Q: What surface of the target does the binder cover?

A: The target is phosphotransferase system component IIA from Halobacteria. The binder, a 94-residue minibinder, lays its second and third helices across a hydrophobic patch bordered by charged and polar residues. Every structure and binding outcome discussed here is computed rather than measured.

Q: The target sequence is: MQTESLELTGETDEAVLTELGAYAYDQGWADKSYADALLAREADYPTGLDIPTMGFGIAIPHADPDHVTEQAVLLGLPPAGESIAFRSMDNPDERVDAEVVVLLLVTDTDGYSSFLSNLAKLFQAEEFAELTKRRDADGLLDLVVERCVDFDG

The starting binder is: NKKFEKYKKAIEELRKMLKEALKMKDKDEPEKAFRKLFKLFREFFREFQEEMKRNDDKDDEDEKEIKEIFQEFMTLMLEINLKINDFIYKIKKQ

The predicted pose of the binder on its target:
């Protein structure tokens, strides 16, 4: 599984999804239509999520695995002190200020229960919130690898 | 301790609904089933979060159980989101 971060320049959820999808294509992780698939998927089922125990929001965009060639987690980071408004997963008429956008590139949705469980734990960890607020890209990538990719149990 | 049993049962029911929706064929209107699943998930998750904010008498065991239930809700949310894309796309392709 690939793990990378990207400094976001877009200021809206649509601009960010286009930016992240284009990066995934340039890396050879996804096909040319992946950015459009991300936009369509987010419009139908938004992925903004508040983490009330940590006091920050995230977004977890993803699209149809048929567009994906390489499994990856791509962390989109807006500048420190900024956030990207995504529509809320649990209340789509409201918005969540995402301080990190976690793009999930998956080739198969079966057999990822352990990864998803570890990712859910990570989103609640104080270290994750602290590193996100500092925009510490290298620290975030190390944490994702340690807790979600190379996790020994 | 029964104060959180409601949410554990809700998560189990939501997982059952997900399994049933994933077995549907296009004629069974699986998109409608997934919208219902998301609606119920959102209602239980919001209720859980609101109840946890109002509870002043939480002890250490309560806090551990709350964190575990929140993790289960988030894990389920990720599974639902991930599996909807794959499932709907495959049905429409066939």
């Amino acid at each position: 599984m690939q793990t990378e971060s990207l400094e976001l320049t877009g200021e809206t959820d649509e601009a960010v999804l286009t930016e992240l999808g284009a990066y995934a294509y340039d890396q050879g992780w996804a096909d040319k239509s992946y950015a459009d698939a991300l936009l369509a998927r987010e419009a139908d089922y938004p992925t903004g999520l508040d983490i009330p125990t940590m006091g920050f929001g995230i977004a977890i965009p993803h699209a149809d695995p048929d567009h994906v060639t390489e499994q990856a987690v791509l962390l989109g980071l807006p500048p420190a002190g900024e956030s990207i408004a995504f529509r809320s997963m649990d209340n789509p008429d409201e918005r969540v200020d995402a301080e990190v956008v976690v793009l999930l590139l998956v080739t198969d949705t079966d057999g990822y229960s352990s990864f998803l469980s570890n990712l859910a734990k990570l989103f609640q960890a104080e270290e994750f919130a602290e590193l996100t607020k500092r925009r510490d890209a290298d620290g975030l990538l190390d944490l994702v690898v340690e807790r979600c990719v190379d996790f020994d149990g | 301790n029964k104060k959180f049993e409601k949410y554990k049962k809700a998560i189990e029911e939501l997982r059952k609904m997900l399994k049933e929706a994933l077995k549907m064929k296009d004629k069974d209107e699986p998109e409608k089933a997934f919208r219902k699943l998301f609606k119920l998930f959102r209602e239980f998750f919001r209720e859980f979060q609101e109840e946890m904010k109002r509870n002043d008498d939480k002890d250490d065991e309560d806090e551990k159980e709350i964190k575990e239930i929140f993790q289960e809700f988030m894990t389920l949310m990720l599974e639902i989101n991930l599996k909807i894309n794959d499932f709907i796309y495959k049905i429409k392709k066939q």

The first trial is F45E/L82Y. Binder Phe45 rests on target Leu49 and Asp90, and binder Leu82 on target His62, Val106, Thr109 and Leu116. What happens?

A: Predicted binding stays about level, so the start remains the running best. Tyr82 hydrogen-bonds to target Tyr112, while Glu45 sits near the like-charged target Asp90. A gain and a penalty may cancel.

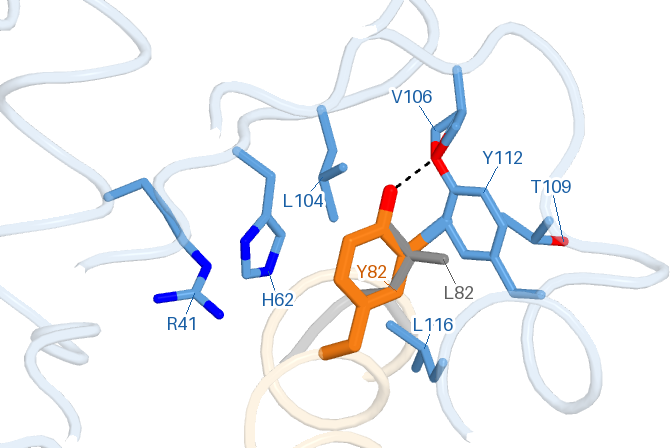
L82Y, with the old side chain gray, the new one orange and target residues, including His62, Tyr112 and Leu116, blue. These views use one predicted model apiece and draw its polar contacts as dashes; only those that persist from model to model count as bonds in the text.

Q: In E79D/D86N, binder Glu79 lies against target Leu116, and binder Asp86 hydrogen-bonds to target Thr109. How do these replacements fare?

A: They make little difference to predicted binding and are not kept. Asp79 hardly reaches Leu116, and Asn86 trades Thr109 for contact with target Pro65, suggesting that the hydrogen bond is dispensable here.

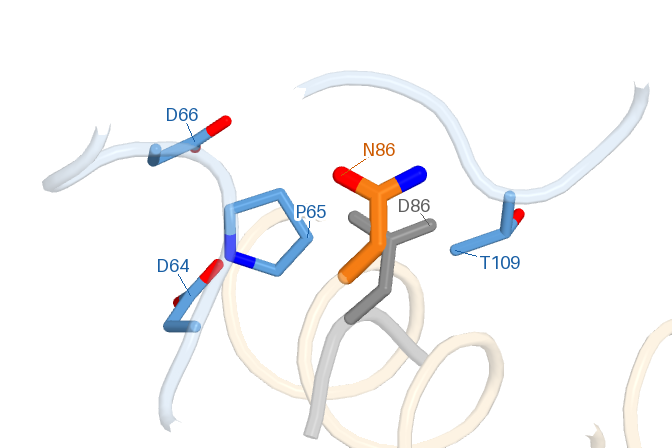
D86N beside target Asp64, Pro65, Asp66 and Thr109.

Q: What about R35M/R46Q, on the second helix? Binder Arg35 grazes target Tyr45, and binder Arg46 hydrogen-bonds to the backbone of target Asp90.

A: Binding is predicted to be essentially unchanged, and the start stands. Met35 has no lasting contact, while Gln46 preserves the backbone bond, which apparently needs no positive charge.

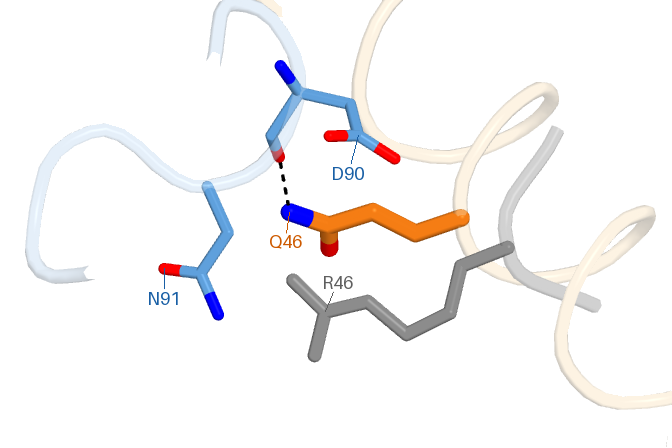
R46Q beside target Asp90 and Asn91.

Q: Next is F38L/N81D. Binder Phe38 touches target Tyr45, while binder Asn81 hydrogen-bonds to target Arg41 and touches His62.

A: This pair is predicted to strengthen binding and becomes the running best. Leu38 still meets Tyr45, which gains a hydrogen bond from binder Arg35, and Asp81 forms a salt bridge with Arg41. Adding a complementary charge without adding bulk plausibly helps, though neither replacement is tested alone.

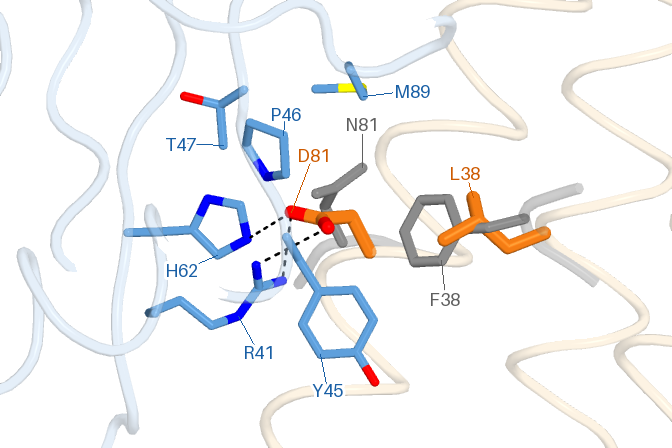
F38L/N81D with target residues including Arg41, Tyr45 and His62.

Q: M74E/L78S changes the middle of the third helix. Binder Met74 sits on target Leu49 and Ala120, and binder Leu78 on target Ile60 and Leu116. What follows?

A: The trial is predicted to weaken binding and is dropped. The binder shifts to another pose, with Glu74 against target Pro52, Ser78 against Ala120, and both hydrogen-bonding to target Gln124. Polar side chains probably suit the original hydrophobic patch poorly.

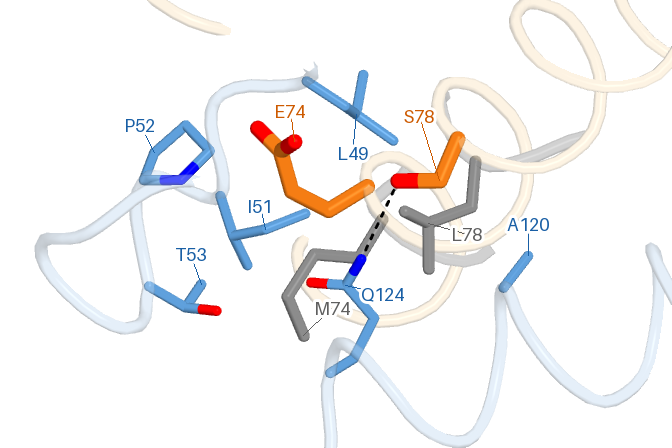
M74E/L78S, with the old binder laid onto the new pose, near target Pro52, Ala120 and Gln124.

Q: And Q71I/T75M? Binder Gln71 touches target Ala120 and Lys121 and hydrogen-bonds to the backbone of target Ser117, a residue that binder Thr75 also touches.

A: Weaker binding is predicted, so neither stays. Ile71 meets target Lys121 and Gln124, Met75 remains on Ser117, and binder Lys67 loses its hold on target Thr53 and Gln124. Isoleucine's side chain cannot hydrogen-bond, which may be part of the cost.

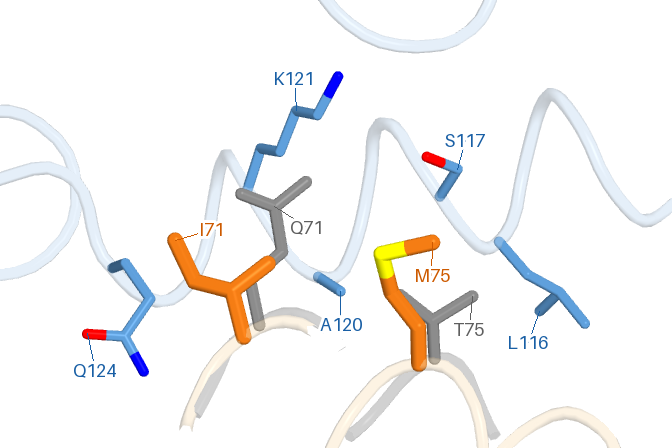
Q71I/T75M near target Ser117, Lys121 and Gln124.

Q: In M77F/K93R, binder Met77 contacts target Met89, while binder Lys93, in the tail, has no stable partner. Does anything change?

A: Predicted binding hardly moves, and the running best stays. Phe77 keeps the Met89 contact and Arg93 only brushes target Asp66, so the ring seems to fit without adding much.

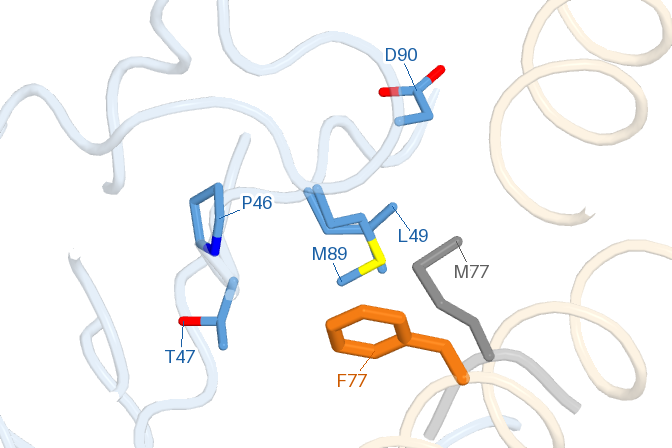
M77F near target Leu49, Met89 and Asp90.

Q: How does F45L/E79A do? Binder Phe45 lies on target Leu49 and Asp90, and binder Glu79 skims target Ser113 and Leu116.

A: It is predicted to weaken binding and is set aside. Leu45 keeps Asp90 but loses Leu49, and Ala79 grazes Leu116. Both positions tolerate other replacements in earlier trials, so the contacts offer no clear explanation.

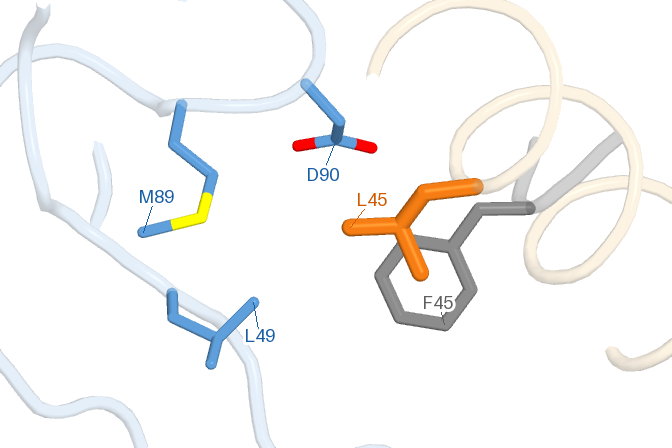
F45L beside target Leu49, Met89 and Asp90.

Q: Then comes L82D/N85E. In the running best, binder Leu82 touches target Thr109, and binder Asn85 hydrogen-bonds to target Arg41.

A: This is predicted to weaken binding greatly, and it is discarded. Asp82 meets target Tyr112, and Glu85 forms a salt bridge with Arg41 but lies near target Asp64. Repulsion there, and a charge in leucine's partly hydrophobic site, could both contribute.

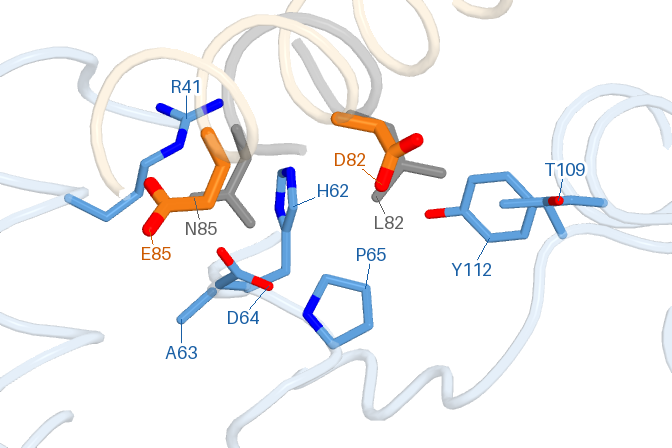
L82D/N85E near target Arg41, Asp64 and Tyr112.

Q: R35F/L82S replaces binder Arg35, now hydrogen-bonded to target Tyr45, and the same leucine on target Thr109. What is the result?

A: The prediction is weaker binding, leaving the running best in place. Phe35 loses the hydrogen bond, and Ser82 only skims target Arg41, His62 and Thr109. Either the missing bond or the looser packing could be responsible.

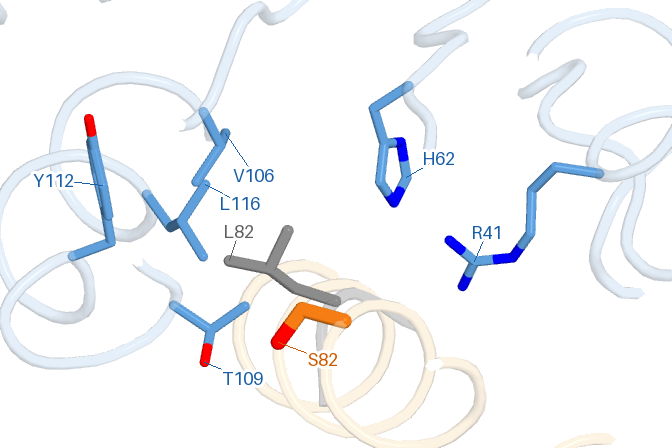
L82S among target residues including His62, Val106 and Thr109.

Q: What of L82N/D86L? Binder Leu82 and Asp86 both touch target Thr109, the aspartate with a hydrogen bond.

A: These replacements are also predicted to weaken binding and are not kept. Asn82 meets target Tyr112, while Leu86 loses the bond and scarcely reaches target Asp108. Since tyrosine is tolerated at binder position 82 and small polar residues fare poorly, bulk probably matters there, although each comes with a second replacement.

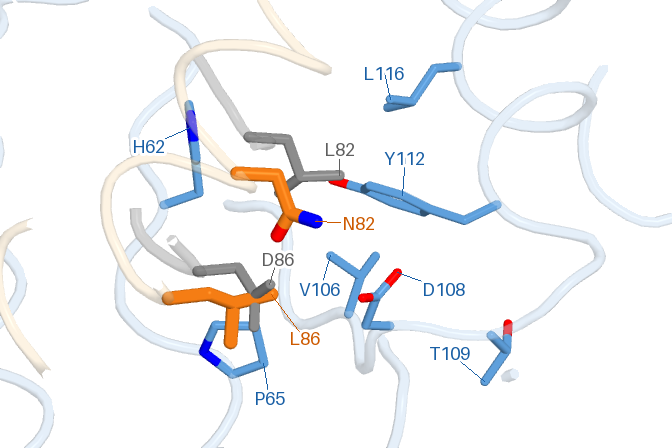
L82N/D86L near target Asp108, Thr109 and Tyr112.

Q: In M52A/K67Y, binder Met52 has no consistent contact, and binder Lys67 touches target Thr53 and Gln124, bonding to the latter through its backbone. How does that go?

A: Binding is predicted to weaken, so the pair is dropped. Ala52 remains unengaged, and Tyr67 keeps Gln124 but not Thr53. Polar links to target Arg41, Asp110 and Ser117 also disappear, perhaps reflecting a small shift along the helix.

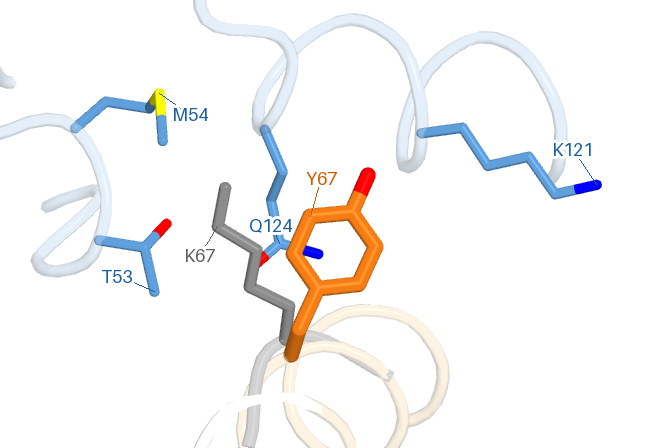
K67Y beside target Thr53, Met54, Lys121 and Gln124.

Q: And F70L/F73Y? Binder Phe70 rests on target Ile51, Pro52 and Gln124, while binder Phe73 has no regular partner on the target.

A: This trial is predicted to strengthen binding greatly and becomes the running best. Leu70 lies against target Pro52, Thr53 and Gln124, and Tyr73 touches and hydrogen-bonds to target Asp90. The added hydroxyl plausibly anchors an otherwise idle ring, though the smaller leucine may share the credit.

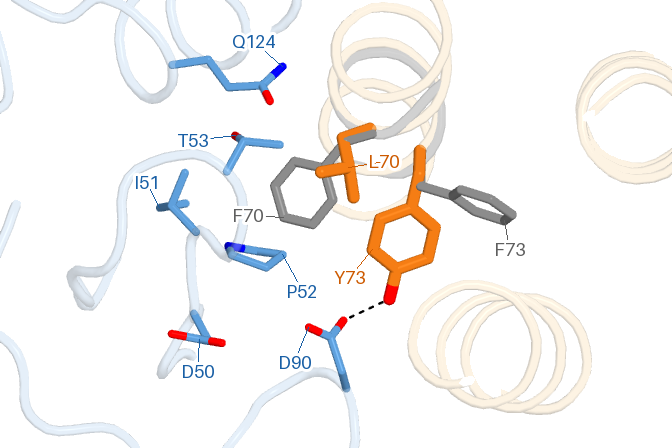
F70L/F73Y near target Pro52, Thr53, Asp90 and Gln124.

Q: Next is R42Q/E79H. Binder Arg42 hydrogen-bonds to the backbone of target Met89 and touches Asp90 and Pro92, and binder Glu79 now hydrogen-bonds to target Ser113.

A: The pair is predicted to strengthen binding and is carried forward. Gln42 keeps arginine's contacts, and His79 only brushes target Ser113 and Leu116, so the replaced sites explain little. Elsewhere, binder Leu82 gains target Val106 and binder Asn85 bonds to target His62, which may indicate better seating.

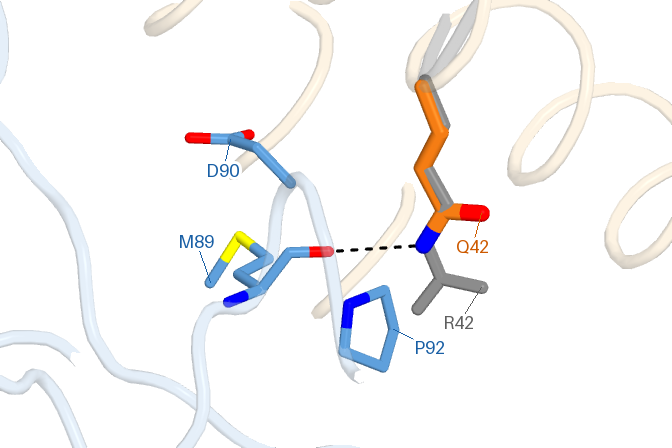
R42Q beside target Met89, Asp90 and Pro92.

Q: What happens with L78V/K92T? Binder Leu78 sits on target Ile60 and Leu116, and the backbone of binder Lys92 hydrogen-bonds to target Ser33.

A: Much weaker binding is predicted, and neither is kept. Val78 touches the same residues, while Thr92 loses its contact. The shorter, beta-branched valine may fill the patch less well and favor a helix less, but the tail could matter too.

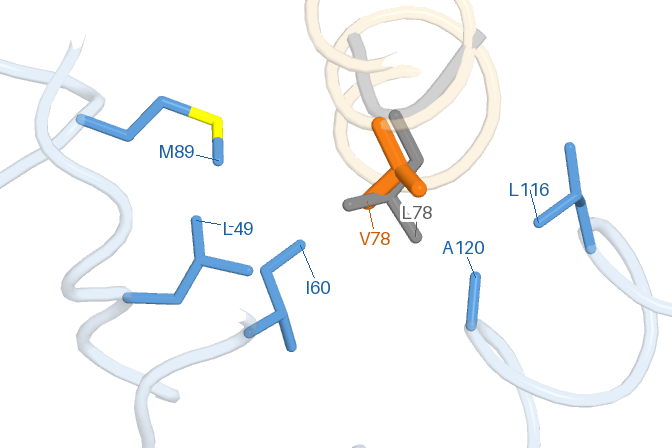
L78V near target Leu49, Ile60 and Leu116.

Q: In M74V/N85E, binder Met74 touches target Leu49, Ala120 and Gln124, and binder Asn85 hydrogen-bonds to target Arg41 and His62. What is the outcome?

A: The combination is predicted to weaken binding sharply, so the running best holds. Val74 loses Gln124. Glu85 gains a salt bridge with Arg41 and a bond to the backbone of target Asp64, but the His62 bond goes, as does binder Lys90's salt bridge with Asp64. Shorter reach and a disturbed polar network are both plausible causes.

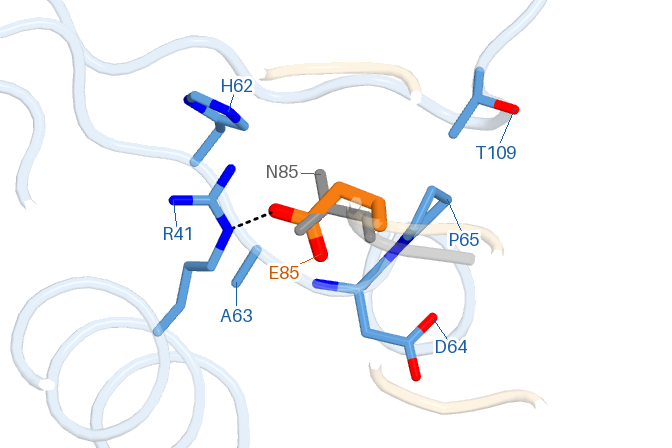
N85E near target Arg41, His62 and Asp64.

Q: And Q49K/N85E? Binder Gln49 grazes target Asp50 and Asn91, while binder Asn85 has those same bonds to Arg41 and His62.

A: It is predicted to weaken binding and is not adopted, despite salt bridges from Lys49 to Asp50 and from Glu85 to Arg41. Glu85 lies near target Asp64, which again loses binder Lys90. Every trial containing N85E fares worse, suggesting that this site prefers the neutral amide.

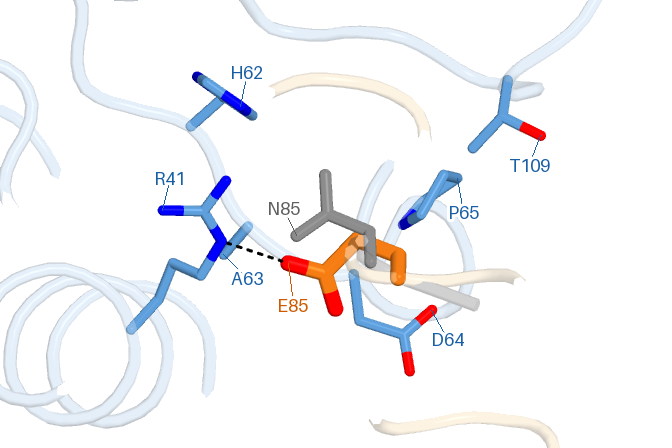
N85E with target residues including Arg41, Ala63 and Asp64.

Q: Which design is best overall?

A: The one carrying F38L/N81D, F70L/F73Y and R42Q/E79H. It is predicted to bind far more strongly than the start, with a confidently modelled interface.

Its sequence is: NKKFEKYKKAIEELRKMLKEALKMKDKDEPEKAFRKLLKLFQEFFREFQEEMKRNDDKDDEDEKEIKEILQEYMTLMLHIDLKINDFIYKIKKQ

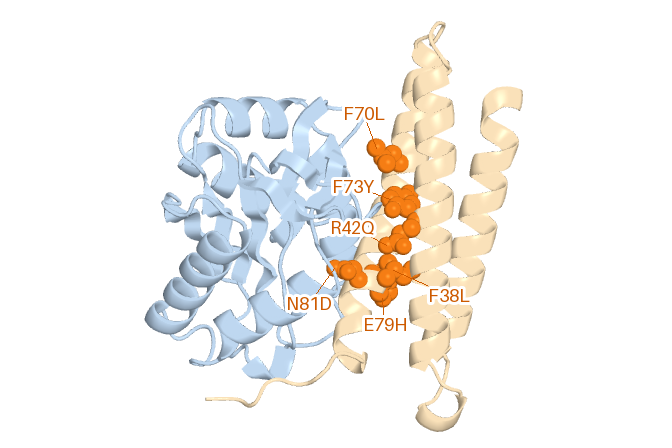
The whole final complex, with the target pale blue, the binder pale orange and side chains that differ from the start as orange spheres.

Q: What does this target want from a binder?

A: The predictions favor a hydrophobic stripe on the binder's third helix: Met74 over target Leu49 and Ala120, Leu78 over target Ile60 and Leu116, and a bulky residue such as Leu82 by target Val106 and Tyr112. Around it they favor matched polar partners, with binder Asp81 facing target Arg41, neutral Asn85 bonding to target Arg41 and His62, and Tyr73 reaching target Asp90. Binder Leu38, Leu70, Gln42 and His79 belong to favored pairs, though their separate contributions are unknown.

The predictions argue against shortening the stripe's side chains or swapping them for small polar or acidic ones, and against glutamate at binder position 85. An added charge appears to need a suitable neighborhood as well as a salt-bridge partner.